A minibinder against a surface-adhesin E family protein from Methylopumilus

The binder covered a stretch of β-strands and flanking loops on its target, a surface-adhesin E family protein from Methylopumilus. The strands presented isoleucines among aromatic and charged side chains, while the loops were rich in aspartate and lysine, with methionines offering further nonpolar surface.

Target sequence: MKKLLLITILLGLSVQSYADWTLVDKDNNNQYFVDLSAIKKEGKTIKVPAYINHNKMTKDAPYLSEGLMMEFDCKHNQLRIVFIAPYKKHDLEGEPDDSMRIDDAKWMKSGNKGLGAMFNKACKV

Starting binder, a helical design of 68 residues: MGEKIKKYMEKFEELVKPVEEAYEEGKIDDEELEEAFNKIVDNNPDQPGLLAAYINIKLGELIRKRNQ

Predicted structure:
């Protein structure tokens, strides 16, 4: 509830919006989430807000979550990341460490785990 | 914009370098490049978001350079 209200302030709309995170996979170090309520159709693809939690920081990976905008081509079983923002806290809390839009992201084949689990969940809806 | 992200990605340069060199030397084609990069992502689950983002960028750069 509190996180959802903070997210909606940035949009400046009279209609409240909020994230509804679904856990779609986990491994030894990571948990993978998508917001199925915020899927946007973009012609033949969909854009899906997502994030990854990491259990702990390392020297080489000094962040605990990564906010993502995923793009899925459900027909061709392809995915790409079009936006990424690492965070020093879990669950996208606080301010991002940095952010980057990826304008020329090349498509890659979807799998069944991790990012591919995001694809499998979003494309079946 | 993205300066810290680019710093975090620098270590991925050594990870992909053998595949990139093979591609630039003509030893592998576009499909083989894509497959090899997908394997790198699959084999390195400790950094799944940033590595996949780096791979999306690098794959595009390499293929675009050859086809332009």
């Amino acid at each position: 509830m509190k996180k959802l209200l903070l997210i909606t302030i940035l949009l400046g709309l009279s209609v409240q919006s909020y994230a509804d995170w679904t856990l779609v996979d986990k491994d030894n170090n990571n948990q993978y989430f998508v917001d199925l309520s915020a899927i946007k159709k973009e012609g033949k693809t969909i854009k899906v807000p997502a994030y990854i939690n990491h259990n702990k920081m390392t020297k080489d990976a000094p962040y605990l979550s990564e906010g993502l905008m995923m793009e899925f081509d459900c027909k061709h079983n392809q995915l790409r990341i079009v936006f990424i923002a690492p965070y020093k806290k879990h669950d996208l809390e606080g301010e991002p460490d940095d952010s980057m839009r990826i304008d020329d992201a090349k498509w890659m084949k979807s799998g069944n785990k991790g990012l591919g689990a995001m694809f499998n969940k979003a494309c079946k809806v | 914009m993205g300066e810290k992200i680019k710093k975090y990605m620098e270590k991925f340069e050594e990870l992909v370098k053998p595949v990139e060199e093979a591609y630039e030397e003509g030893k592998i084609d576009d499909e083989e490049l894509e497959e090899a990069f997908n394997k790198i992502v699959d084999n390195n689950p400790d950094q799944p978001g940033l590595l996949a983002a780096y791979i999306n960028i690098k794959l595009g750069e390499l293929i675009r350079k050859r086809n332009q």

All structures and binding effects described here were predicted by computation, and none was measured. Each mutant was made from the template, meaning the best design up to that point.

The first mutant carried Lys4→Ser in binder helix 1. The lysine had lain against target Asp97 and Asp98, forming a salt bridge with Asp97. Predicted binding was much weaker. Serine kept the backbone hydrogen bond and packing with Asp98 but did not reach Asp97, suggesting that a positive charge beside this acidic loop mattered.

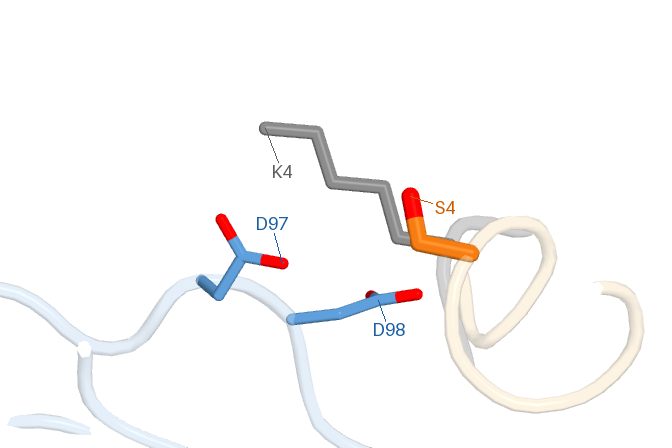
Lys4→Ser beside target Asp97 and Asp98, with the old side chain in gray, the new one in orange and target residues in blue. Only one of the repeated predictions is pictured each time, with dashes for its possible hydrogen bonds; the text follows the consensus of the predictions, so the two can differ.

The next combined Gly2→Thr, Lys4→Arg, Val41→Phe and Leu59→Tyr. Gly2 and Lys4 had made backbone hydrogen bonds to target Asp98, while Val41 rested on target Met108 and Leu59 on target Lys106. The modelled interface deteriorated sharply. The binder could not be placed reliably on the target, so there were no new contacts to interpret.

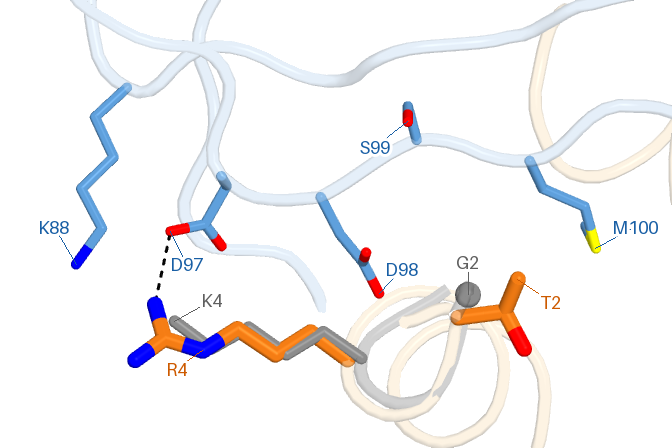
Lys4→Arg and Gly2→Thr with target Lys88, Asp97, Asp98, Ser99 and Met100.

Asn44→Tyr altered a binder loop residue that had no persistent contact with the target. Predicted binding stayed about the same. The tyrosine found no partner either, which probably explains the indifference, although binder Gln47 gained a hydrogen bond to target His54.

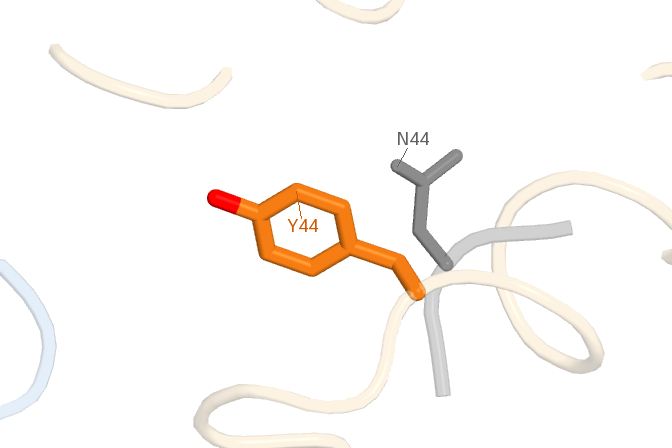
Asn44→Tyr, with no target residue near enough to be drawn.

In helix 2, Asn38→Leu replaced a side chain that only grazed target Met108 and Lys109. The modelled interface was essentially as good as before. Leucine brushed target Lys109 and Gly111, apparently too lightly for its hydrophobicity to count. The starting design remained the template.

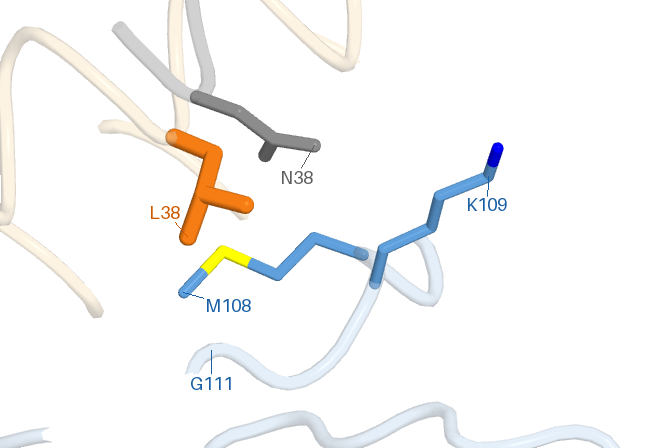
Asn38→Leu near target Met108, Lys109 and Gly111.

Lys4→Pro, Lys11→Met, Asp46→Tyr and Ala52→Lys came together. On the target, Lys4 had paired with Asp97, Lys11 had hydrogen-bonded to the Asp60 backbone and Asp46 to Asn29, and Ala52 had skimmed Ile81, Met108 and Leu115. Predicted binding fell steeply. Those polar interactions disappeared, as did the backbone hydrogen bonds from binder Gly2, Glu3 and residue 4 to target Asp98, and Lys52 pressed into the nonpolar patch. Proline's lack of an amide hydrogen and a charge among hydrophobic groups were both plausible causes, though neither was isolated.

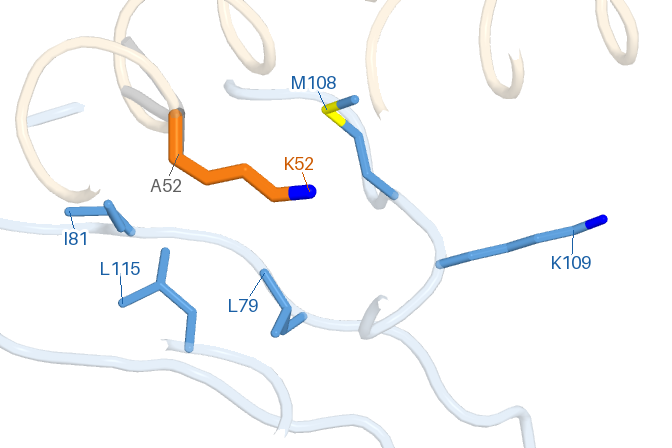
Ala52→Lys among target Leu79, Ile81, Met108, Lys109 and Leu115.

Leu59→Trp enlarged a helix 3 residue that lay against target Lys106. The result was a far poorer modelled interface. Tryptophan still met Lys106, but binder Gly49, Ala53 and Asn56 lost contacts with target Glu66, Ile81 and Arg80, respectively. The bulky ring may have unseated the helix, which would also fit the earlier mutant containing Tyr59.

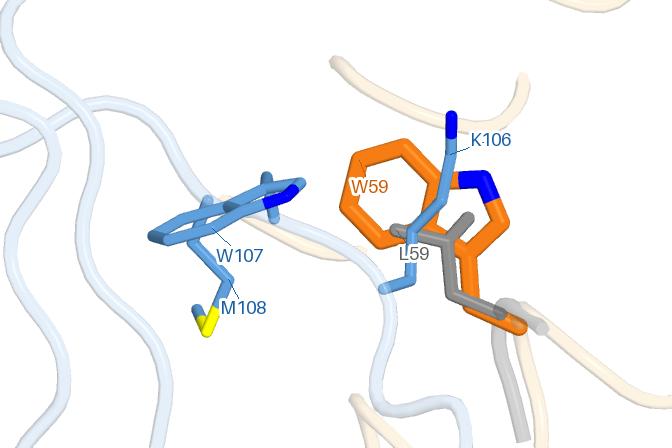
Leu59→Trp beside target Lys106, Trp107 and Met108.

Asn56→Gln added a methylene in the middle of helix 3. The asparagine had contacted target Arg80 and Ala105 and hydrogen-bonded to the backbone of Ile81 and Lys106. Predicted binding was stronger, and this mutant became the template. Glutamine kept Arg80 and the Ile81 hydrogen bond and reached target Met108, while the Ala105 and Lys106 contacts dropped away. The longer amide probably fitted better between the exposed backbone and the methionine.

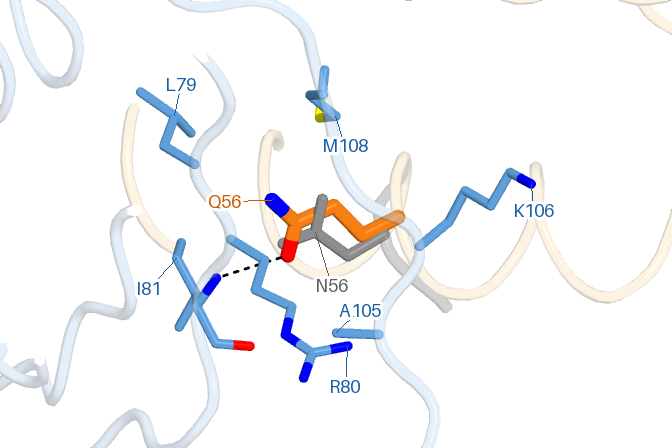
Asn56→Gln with target Arg80, Ile81, Ala105, Lys106 and Met108.

That template received Glu34→Asp, Asn38→Leu, Gln47→Asn and Gln56→Lys. Glu34 and Asn38 had been at the fringe of the interface, Gln47 had touched target Ala61, and Gln56 had engaged target Arg80, Ile81 and Met108. The modelled interface worsened greatly. Lys56 lay against target Arg80 and Ala105 without the Ile81 hydrogen bond. Losing that bond while putting a positive charge beside an arginine was a likely cost, although the other substitutions may have contributed.

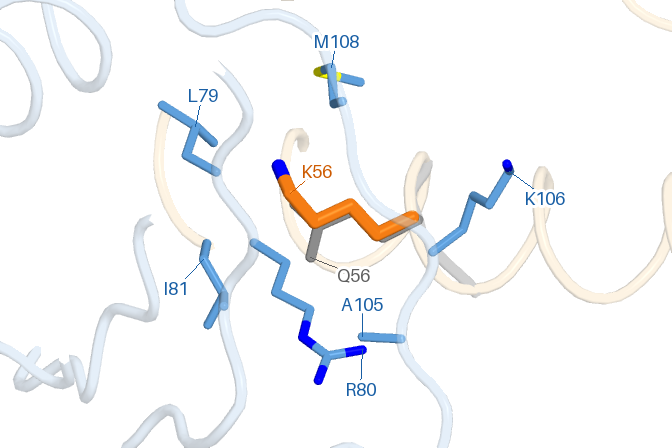
Gln56→Lys with target Arg80, Ile81, Ala105 and Met108.

Ala53→Arg put a long, charged side chain where a methyl group had lightly touched target Ile81, Ile84 and Ile102. Binding was predicted to be far weaker. Arginine settled on Ile102, and binder Ile57 lost its own contact there. This isoleucine cluster seemed to offer neither room nor a compensating charge for a guanidinium group.

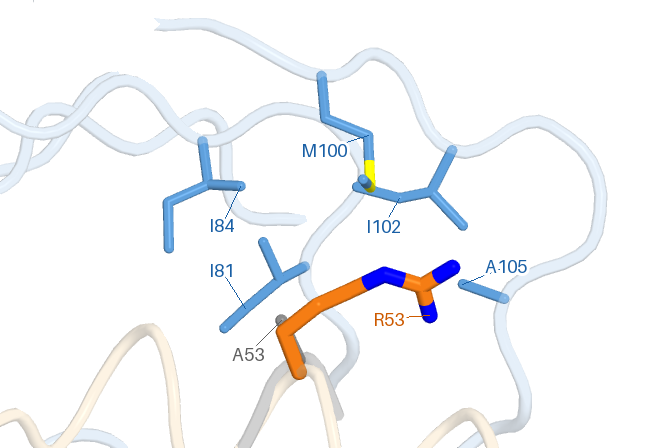
Ala53→Arg with target Ile81, Ile84, Met100 and Ile102.

Leu50→Tyr changed a residue that sat on target Tyr63 and Ile84, with its backbone hydrogen-bonded to target Glu66. A large deterioration of the modelled interface followed. Tyrosine kept that bond but left Tyr63, lying against target Glu66, Ile84 and Pro86, while binder Tyr8 lost its hold on target Pro86 and Asp97. The larger ring probably competed with helix 1 for space.

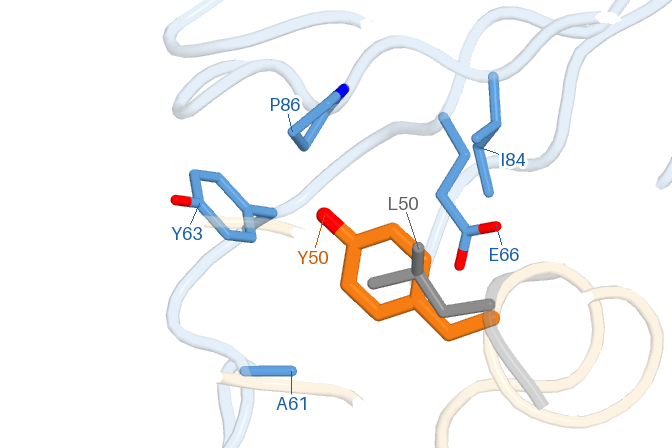
Leu50→Tyr among target Tyr63, Glu66, Ile84 and Pro86.

Another mutant joined Tyr8→Phe, Gln47→Ile, Ala53→Ser and Gly60→Ala. On the target, Tyr8 had covered Pro62, Tyr63 and Pro86 and hydrogen-bonded to Asp97, and Gln47 had touched Ala61; binder Ala53 and Gly60 made only glancing contacts. Predicted binding weakened severely. Phe8 lay only against target Ala61, Ile47 had no lasting partner, and Ser53 met target Leu115. Removing the hydroxyl that engaged Asp97 may have mattered, but its effect could not be separated from the rest.

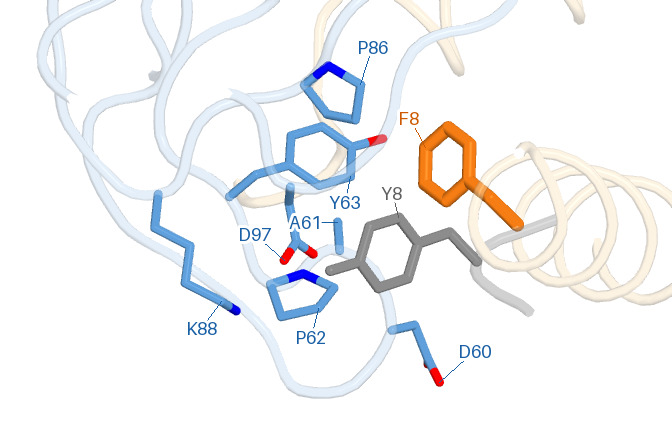
Tyr8→Phe with target Ala61, Pro62, Tyr63, Pro86 and Asp97.

Glu34→Gln, Pro45→Tyr, Leu50→Ala and Ile57→Val were also made together. Glu34 had grazed target Lys106, the Pro45 backbone had bonded to target Asn30, Leu50 had covered target Tyr63 and Ile84, and Ile57 had met target Ile102. There was little change in predicted binding, and the template was retained. Tyr45 added a contact with target Asp27, whereas Ala50 and Val57 gave up packing. The backbone hydrogen bonds at 45 and 50 survived, and gains and losses may have cancelled.

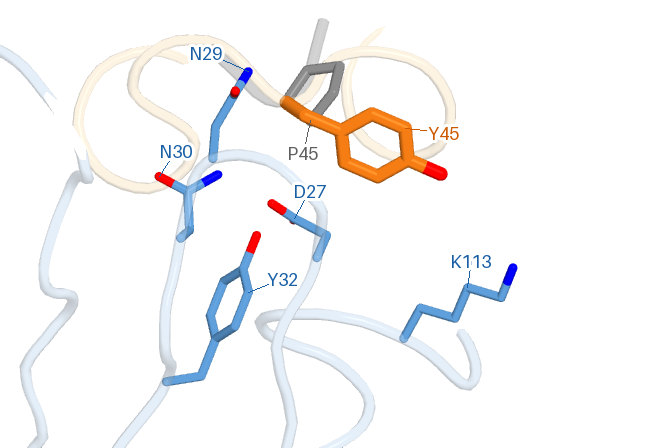
Pro45→Tyr near target Asp27, Asn29, Asn30 and Tyr32.

Next came Tyr8→Arg, Pro48→Ile, Gly60→Ala and Ile63→Glu. Tyr8 had contacted target Pro62, Tyr63, Pro86 and Asp97, and Pro48 had rested on target Asn30, Tyr32, Ile52 and His54, while Gly60 and Ile63 scarcely reached target Lys106. The modelled interface improved, and all four substitutions passed into the template. Arg8 formed a salt bridge with target Asp97 despite the nearby positive charge of target Lys88, and binder Lys4 withdrew from Asp97. Glu63 paired with target Lys106, Ile48 lay on target Tyr32 and Ile52, and Ala60 stayed peripheral. The new charge pairs offered a reasonable explanation, but no single substitution could be credited.

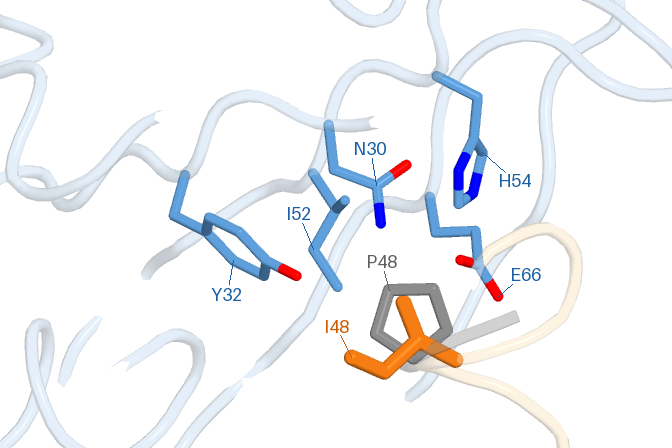
Pro48→Ile with target Asn30, Tyr32, Ile52, His54 and Glu66.

Leu50→Thr then introduced a smaller, polar residue where leucine had contacted target Tyr63 and Ile84. Predicted binding held roughly level, and the template kept its leucine. Threonine lost that packing but added a side-chain hydrogen bond to target Glu66 alongside the backbone one. Taken with the alanine and tyrosine mutants, this suggested that position 50 tolerated shrinking much better than enlargement.

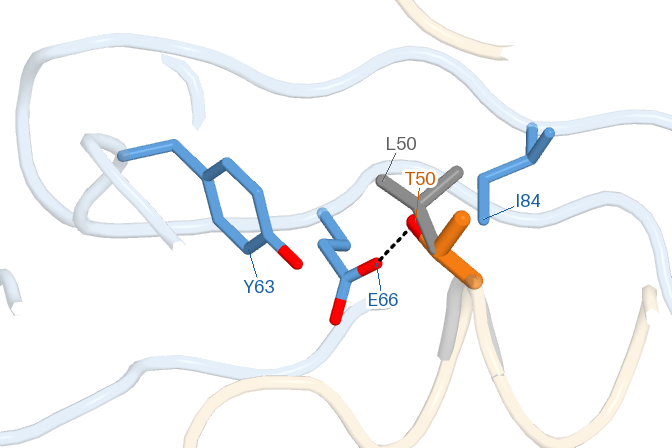
Leu50→Thr beside target Tyr63, Glu66 and Ile84.

Ala53→Gly removed a methyl group that, in this template, just brushed target Ile81 and Ile102. The modelled interface was neither appreciably better nor worse, so alanine stayed. Glycine remained in slight contact with the isoleucines, consistent with a position that needed to be small more than it needed to pack.

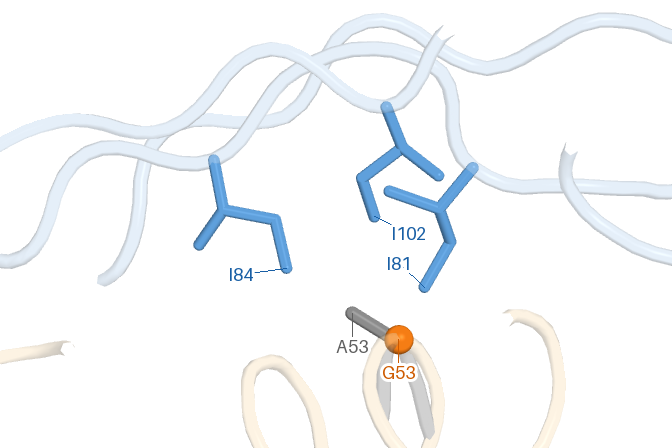
Ala53→Gly with target Ile81, Ile84 and Ile102.

Lys4→Tyr, Asp46→His, Ile57→His and Glu63→Gln were combined. On the target, Lys4 had contacted Asp98, Asp46 had hydrogen-bonded to Thr58, Ile57 had rested on Ile102, and Glu63 had paired with Lys106. Predicted binding was very much weaker. Tyr4 spread over target Tyr63, Pro86, Asp97 and Asp98, but His46 lost the hydrogen bond, His57 lost steady contact, and Gln63 made a hydrogen bond in place of the salt bridge. Binder Gly2 and Glu3 also lost backbone bonds to target Ser99 and Asp98, respectively. Together these losses probably outweighed anything the tyrosine added.

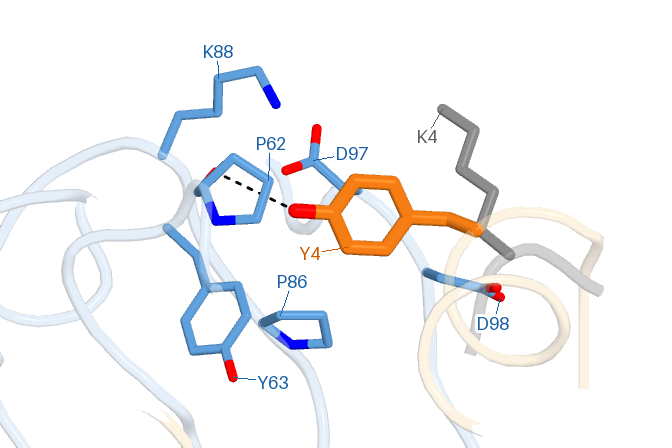
Lys4→Tyr with target Pro62, Tyr63, Pro86, Asp97 and Asp98.

The best design overall carried Tyr8→Arg, Pro48→Ile, Asn56→Gln, Gly60→Ala and Ile63→Glu. Its interface was confidently modelled, and its predicted binding was stronger than that of the starting design.

Final sequence: MGEKIKKRMEKFEELVKPVEEAYEEGKIDDEELEEAFNKIVDNNPDQIGLLAAYIQIKLAELERKRNQ

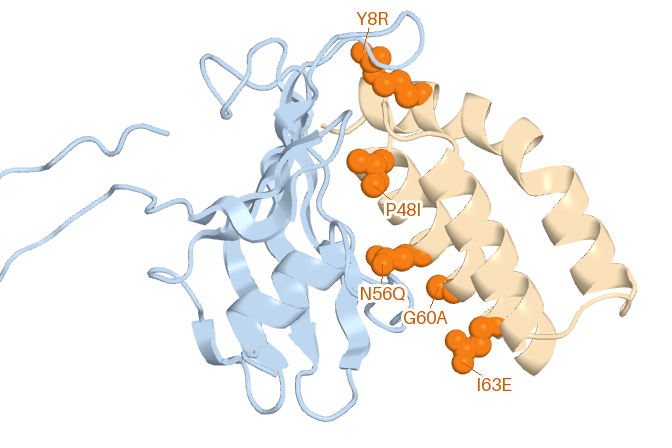
The final complex, with the target in pale blue, the binder in pale orange and the side chains that differ from the start as orange spheres.

The predictions favored a binder whose N-terminal backbone hydrogen-bonded to target Asp98, with a positive side chain from position 4 or 8 reaching target Asp97 and nonpolar Ile5 and Met9 against target Met100. In helix 3, they favored backbone bonds from positions 49 and 50 to target Glu66, and glutamine at 56 bonding to the target Ile81 backbone, the only gain traced to a single substitution. The best model also had aliphatic residues at 48 against target Tyr32 and Ile52 and at 57 against target Ile102, plus glutamate at 63 facing target Lys106, although these positions were varied only in combinations.

The predictions disfavored leaving target Asp97 without a positive partner and crowding the contact face of helix 3. They favored leucine or something smaller at 50, alanine or glycine at 53, and leucine over a large aromatic at 59. Added hydrophobicity at the outlying positions 38 and 44 brought no predicted benefit.